Nanobody substitutions against a histidine phosphatase family protein

The target was a histidine phosphatase family protein from Bacillales.

Target sequence: MDIWLIRHGETDWNVSGRVQGWTDIPLNQTGRTQAQKLASYLEGIPFRQIYASDLSRALNTARAIAEKTGTPISTTRRLREQYFGQAEGLLREEKERRFPNGIPGAETPHDVEQRISQFLTDLVATPVQGRVILATHGGVVRAALRWLGQQNEPIDNTSITCLKYEGGAFRITAINATPHLLTPASLPTVSRMDISQHG

Starting nanobody, numbered sequentially along the chain: QVQLVESGGGLVQAEGSLRLSCLVSGDTFNYFELGWYRQAPGKQREFVARIFFDDATVYADSVRGRFTISKDNSKKTLYLQMGSLQPEDTAVYYCRLASGSEYWGQGTQVTVSS

Co-folded model of the target and the binder:
Amino acid sequence: MDIWLIRHGETDWNVSGRVQGWTDIPLNQTGRTQAQKLASYLEGIPFRQIYASDLSRALNTARAIAEKTGTPISTTRRLREQYFGQAEGLLREEKERRFPNGIPGAETPHDVEQRISQFLTDLVATPVQGRVILATHGGVVRAALRWLGQQNEPIDNTSITCLKYEGGAFRITAINATPHLLTPASLPTVSRMDISQHG
Amino acid sequence: QVQLVESGGGLVQAEGSLRLSCLVSGDTFNYFELGWYRQAPGKQREFVARIFFDDATVYADSVRGRFTISKDNSKKTLYLQMGSLQPEDTAVYYCRLASGSEYWGQGTQVTVSS
Repeated sequence: MDIWLIRHGETDWNVSGRVQGWTDIPLNQTGRTQAQKLASYLEGIPFRQIYASDLSRALNTARAIAEKTGTPISTTRRLREQYFGQAEGLLREEKERRFPNGIPGAETPHDVEQRISQFLTDLVATPVQGRVILATHGGVVRAALRWLGQQNEPIDNTSITCLKYEGGAFRITAINATPHLLTPASLPTVSRMDISQHG
Repeated sequence: QVQLVESGGGLVQAEGSLRLSCLVSGDTFNYFELGWYRQAPGKQREFVARIFFDDATVYADSVRGRFTISKDNSKKTLYLQMGSLQPEDTAVYYCRLASGSEYWGQGTQVTVSS
């Protein structure tokens, strides 16, 4: 089974650096554009199922993909971002200043790791050949990677992180891929002599 | 560092065939996608075909059924088999490797005469 974890498109709180958690902040215009570019990029790839966080920023990223690929969506709270409780809406600096020792009643990063590892374990307990999408959040993607021994990875909006389940184990096969955001016009349009200087 | 070098371009008659190769050199052969793109004179670069690390393939509608993308991981080589070539297939063909970064080849010219 191949599992494609997708972080939702950009929101205004991503831009301002505010903690979102379970607060239902929608995609901004950049985020909608990112989701459409991702969906066009994925068109023609056979996916069996999309599992999406029920928070609108993830669900609407998933809907863009479903429209282009014809893949069915199933929503779940198990793919939600880390719950930040009272820190939701704070700037990251304010959260760290007010809650240096943890946020009462919120999830910890370990709680998110246990939640996503159990979801992945349940997902592969029903042997299904093919490729599935998990439309989720940056904290959840990072938690899945931590569970598999990979830490400190940047996870960009609409990035693709791939896991493969085979031989009773998960393996990371791609991290933070954004091929749909890269432009073909980034190649030099210079003279033949100048081409060799761009490495 | 990763470098890509295309070969196999040239002049061919309409309805002819060509096989393009792209040799990937460098420290790693880890990729999310390997792909072929083309740019005709005065046009924007356009997608032709891609193959993913898990062997999924996607083709542009204009080449579906005529072109075949493949790879040989042991040779670090991407291929494009082009059949039933038409004058509108005339372009510079570029290979692309995408992972955390993207890398492009220098291109190979394909010219299809009527």

Every structure and outcome here came from computational prediction, not from an assay.

Mutant 1. With R50I/D54I in CDR2, the binder was expected to bind less tightly than its parent, the starting design. Binder R50 had rested against target Y41 and hydrogen-bonded to its backbone, while binder D54 had formed a salt bridge with target R131, close to the like charge of target D2. The mutant could not be placed reliably. Isoleucine can make neither polar bond, a plausible cost, though either substitution could have been responsible.

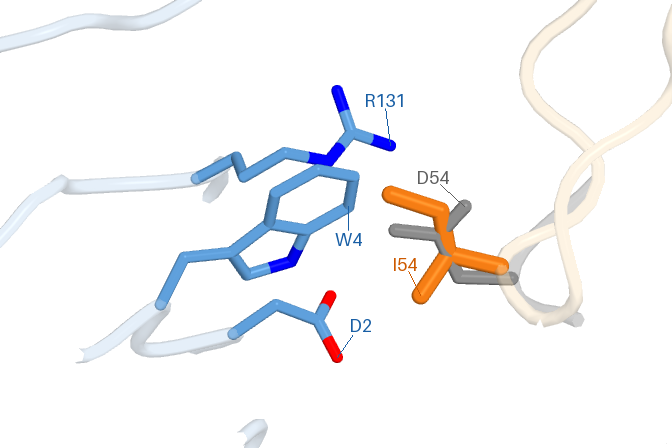
D54I, laid onto the parent's pose, with the old side chain in gray, the new one in orange and target D2, W4 and R131 in blue. In every panel, a dashed line is a polar contact in that particular model; some don't hold up in repeat predictions, and the text doesn't count them.

Mutant 2. The starting binder was changed by E33F/F52L, and what followed was weaker predicted binding. In CDR1, E33 had touched and hydrogen-bonded to target Y41; in CDR2, F52 had nestled against target W4, Y41 and I45. No dependable complex emerged, so we could only suspect the loss of the hydrogen-bonding group, of the ring at 52, or of both.

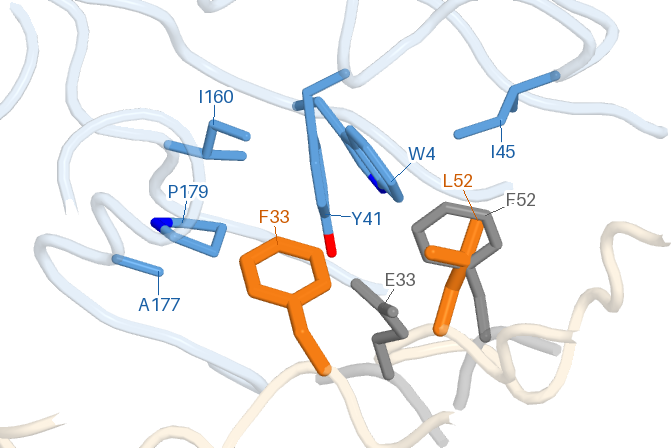
E33F/F52L among target W4, Y41, I45, I160, A177 and P179.

Mutant 3. When F53V went into CDR2, predicted affinity fell. Binder F53 had lain against target strand residues C162 and T173, and the mutant's position was uncertain. Perhaps the smaller side chain gave too little support in this particular parent.

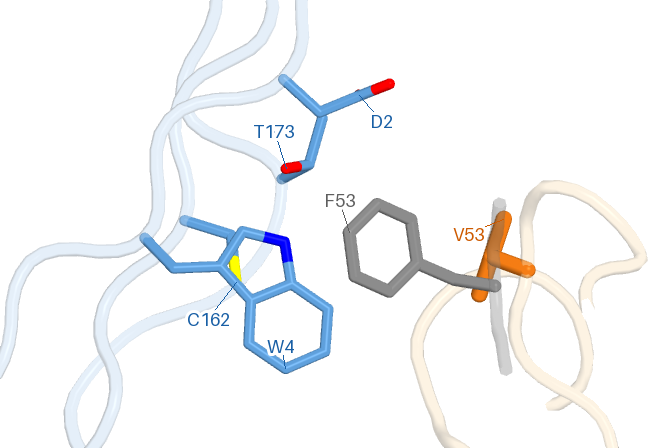
F53V, laid onto the parent's pose, near target D2, W4, C162 and T173.

Mutant 4. F52W, also in CDR2, made the nanobody a worse binder in the prediction. Phenylalanine had fitted against target W4, Y41 and I45, whereas tryptophan yielded no trustworthy arrangement. The larger ring may have been too bulky for that hydrophobic patch. The starting design remained the parent.

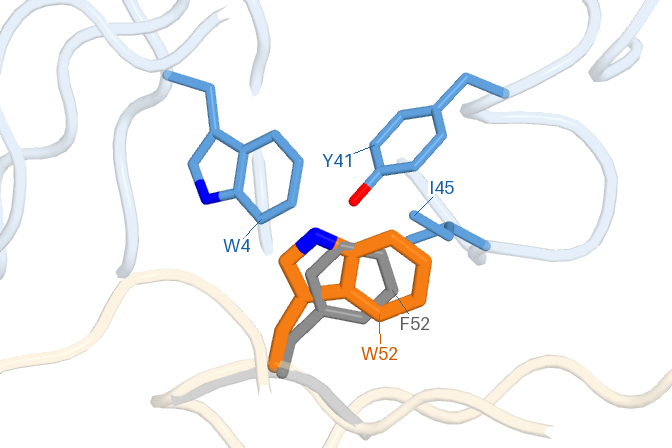
F52W beside target W4, Y41 and I45.

Mutant 5. As for G100S in CDR3, this mutant was predicted to bind far more tightly. Glycine had made no lasting contact, and serine only grazed target loop residues N176, A177 and T178. But the binder shifted, and its neighboring S99 gained a backbone-to-backbone hydrogen bond with target T178. Serine is less flexible than glycine, so it may have steadied CDR3 in a shape suited to that pairing. This mutant became the parent.

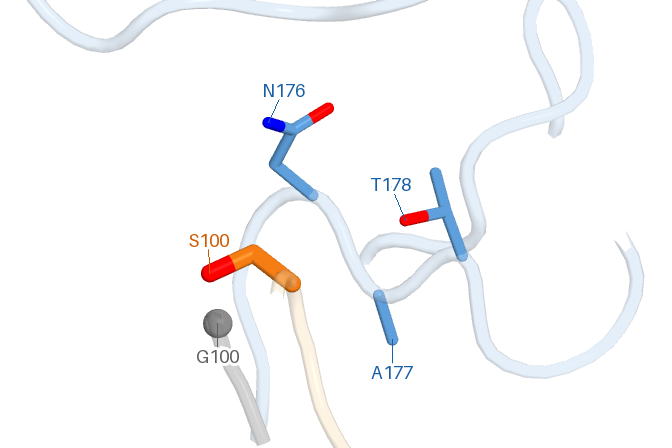
G100S beside target N176, A177 and T178.

Mutant 6. The binder bearing F53W/S99T/S101R was modelled as engaging the target more tightly than the parent did. In CDR2, F53 had by now touched target W4, C162 and T173, whereas W53 kept only T173. In CDR3, T99 preserved the backbone bond to target T178, and R101, like the serine before it, merely brushed target L182. Elsewhere, binder F32 regained a starting contact with target A174, and binder D54 came against target D2 and hydrogen-bonded to target W4. The benefit may thus have been indirect, and no single substitution could be credited. All three were carried forward.

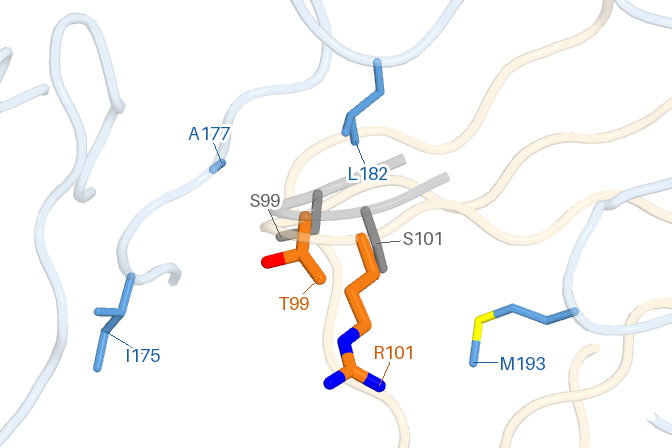
S99T/S101R with target I175, A177, L182 and M193.

Mutant 7. With F32L/W53V, the binder was expected to bind more tightly. In CDR1, L32 kept phenylalanine's contacts with target W4, I160, A174, A177 and P179 but gave up Y41 and C162. In CDR2, V53 reached target C162 as well as T173, and binder D54 settled against target R131. The smaller hydrophobic side chains may have fitted this surface better together. Valine at 53 had been unfavorable in mutant 3, so its worth apparently depended on its surroundings. This mutant became the parent.

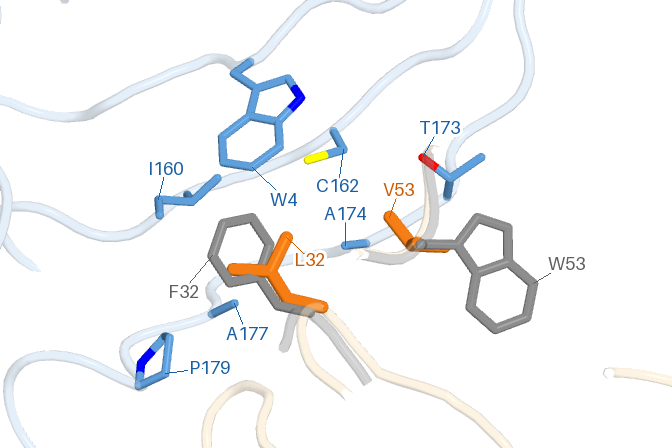
F32L/W53V among target W4, I160, C162, T173, A174, A177 and P179.

Mutant 8. The binder was changed by R50Y in CDR2, and predicted binding was severely impaired. Binder R50 had still leaned on target Y41, though without its original hydrogen bond, and the mutant found no convincing placement. A rigid ring was perhaps a poor replacement for arginine's flexible reach or its charge. The parent was kept.

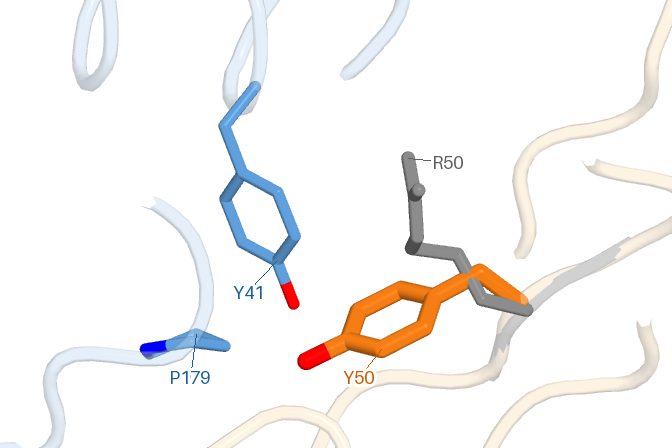
R50Y, laid onto the parent's pose, near target Y41 and P179.

Mutant 9. When R50T/D54M/V58N went into CDR2, computed affinity fell sharply. Binder R50 had touched target Y41, and binder V58 target I45. Binder D54 had sat against target D2, with a hydrogen bond to target W4 and a salt bridge to R131. The mutant's geometry was too uncertain to read. Shortening 50, removing the charge at 54 and making 58 polar could each have contributed, and none was retained.

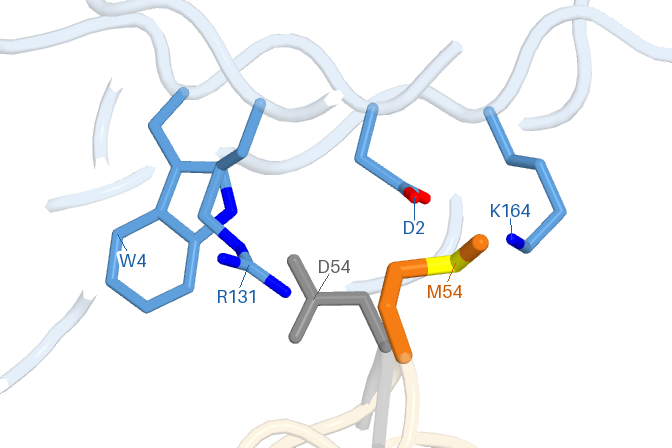
D54M, laid onto the parent's pose, near target D2, W4, R131 and K164.

Mutant 10. F52Y/D54E/S100N made the nanobody a far worse binder by prediction. In CDR2, Y52 kept the contacts with target W4, Y41 and I45 and added a hydrogen bond to Y41, while E54 reproduced aspartate's interactions with target D2, W4 and R131. In CDR3, N100 skimmed target N176, A177, T178 and L182, as serine had. The binder shifted and its V53 lost target C162, but the contacts hardly explained so large a drop. The parent stayed.

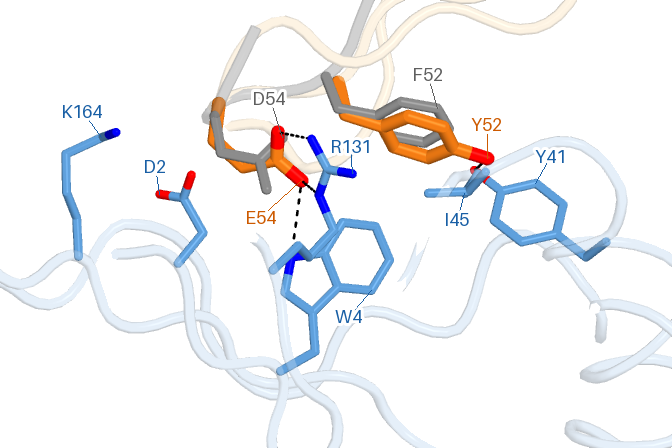
F52Y/D54E with target D2, W4, Y41, I45, R131 and K164.

Mutant 11. As for R50Y/A56M/S100N, this mutant was predicted to bind far more loosely. In CDR2, M56 pressed against target I45, where alanine had only brushed I45 and R131, but Y50 lost target Y41 and found no stable partner. In CDR3, N100 kept serine's glancing contacts. The binder moved, its D54 no longer sat snugly against target R131, and its R96 lost a hydrogen bond to the backbone of target P179. Given mutant 8, R50Y might have sufficed to cause the drop. The parent was unchanged.

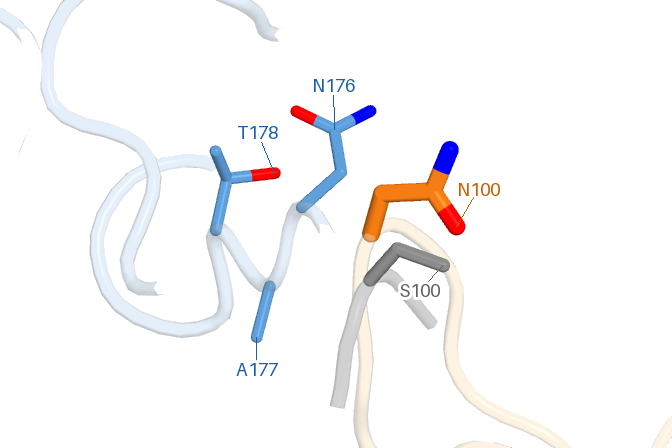
S100N beside target N176, A177 and T178.

Mutant 12. The binder bearing T99S in CDR3 was modelled as engaging the target about as tightly as the parent did. Both residues made the backbone hydrogen bond with target T178, suggesting that threonine's extra methyl group mattered little. The parent kept T99.

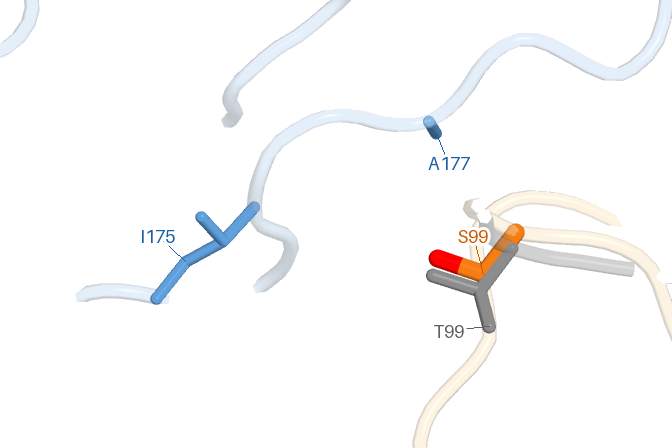
T99S near target I175 and A177.

Mutant 13. With T28I/N30S/L32F in CDR1, the binder was expected to bind much less tightly. Binder T28 and N30 had made no consistent contact, whereas binder L32 had occupied the patch formed by target W4, I160, A174, A177 and P179. No reliable complex was obtained. The added bulk at 32 was a suspect, but earlier parents had accommodated phenylalanine, and the other substitutions might have reshaped the loop. None was carried forward.

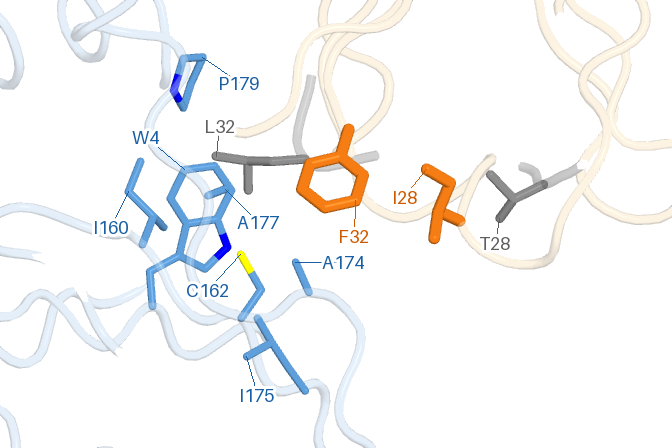
T28I/L32F with target W4, I160, C162, A174, I175, A177 and P179.

Mutant 14. The binder was changed by N30F in CDR1, and the predicted result was weaker binding. Where asparagine had had no steady partner, phenylalanine lay along target I172, T173, A174 and I175, and the binder shifted. Accommodating the ring may have disturbed the fit elsewhere, although the contacts did not show how. The parent kept N30.

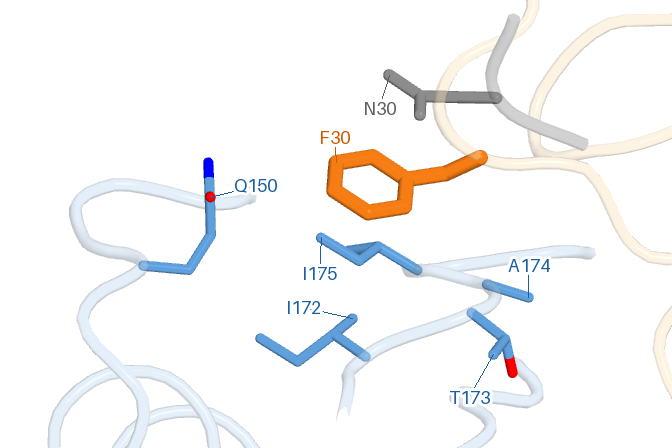
N30F with target Q150, I172, T173, A174 and I175.

Mutant 15. When L32M/T99L went into the binder, predicted affinity roughly held. In CDR1, M32 retained target W4, I160 and A177, gained C162, and lost A174 and P179. In CDR3, L99 added contact with target A177 and kept the backbone bond to T178, despite a shift in the binder's position. Gains and losses may have balanced, and the parent was retained.

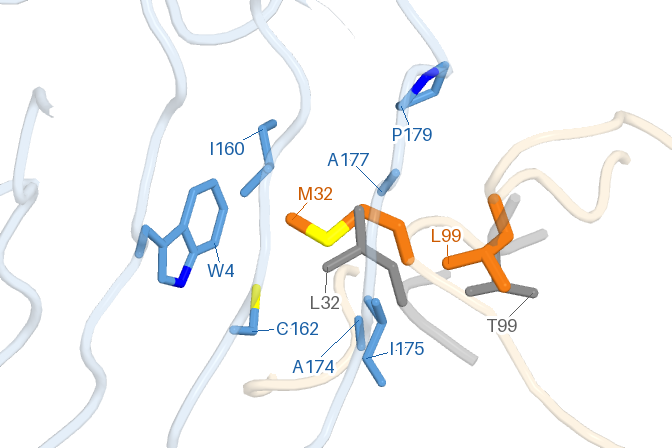
L32M/T99L among target W4, I160, C162, A174, I175, A177 and P179.

The best design overall was mutant 7, which carried F32L/F53V/S99T/G100S/S101R relative to the start. Its interface was modelled with confidence, and it was predicted to bind far better than the starting nanobody.

Final sequence: QVQLVESGGGLVQAEGSLRLSCLVSGDTFNYLELGWYRQAPGKQREFVARIFVDDATVYADSVRGRFTISKDNSKKTLYLQMGSLQPEDTAVYYCRLATSREYWGQGTQVTVSS

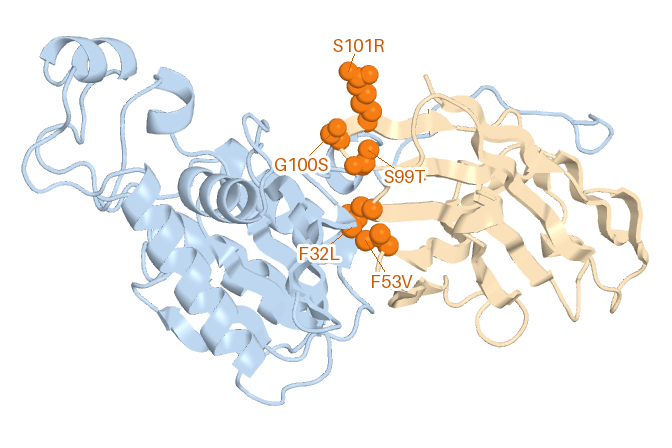
The whole final complex, with the target in pale blue, the binder in pale orange and the side chains that differ from the start as orange spheres.

So what did this target want from a binder? The predictions favored hydrophobic side chains of well-matched size: leucine at binder 32 against target W4, I160, A174, A177 and P179; phenylalanine at binder 52 against target W4, Y41 and I45; and, alongside L32 and the revised CDR3, valine at binder 53 against target C162 and T173. Around these, they favored keeping binder E33 and R50 on target Y41, binder V58 on target I45, and binder D54 bonded to target W4 and R131, although binder 33, 54 and 58 were never changed alone.

In CDR3, the predictions favored serine at 100, the clearest single gain, accompanied by a backbone bond from binder 99 to target T178. That bond persisted with serine, threonine or leucine at 99, and in the best design binder R96 also held the backbone of target P179.

They argued against tyrosine at binder 50, tryptophan at 52 and phenylalanine at 30, and less certainly against asparagine at 100, which appeared only with other substitutions. An added contact or hydrogen bond was no guarantee of tighter predicted binding when the rest of the interface had to fit around it.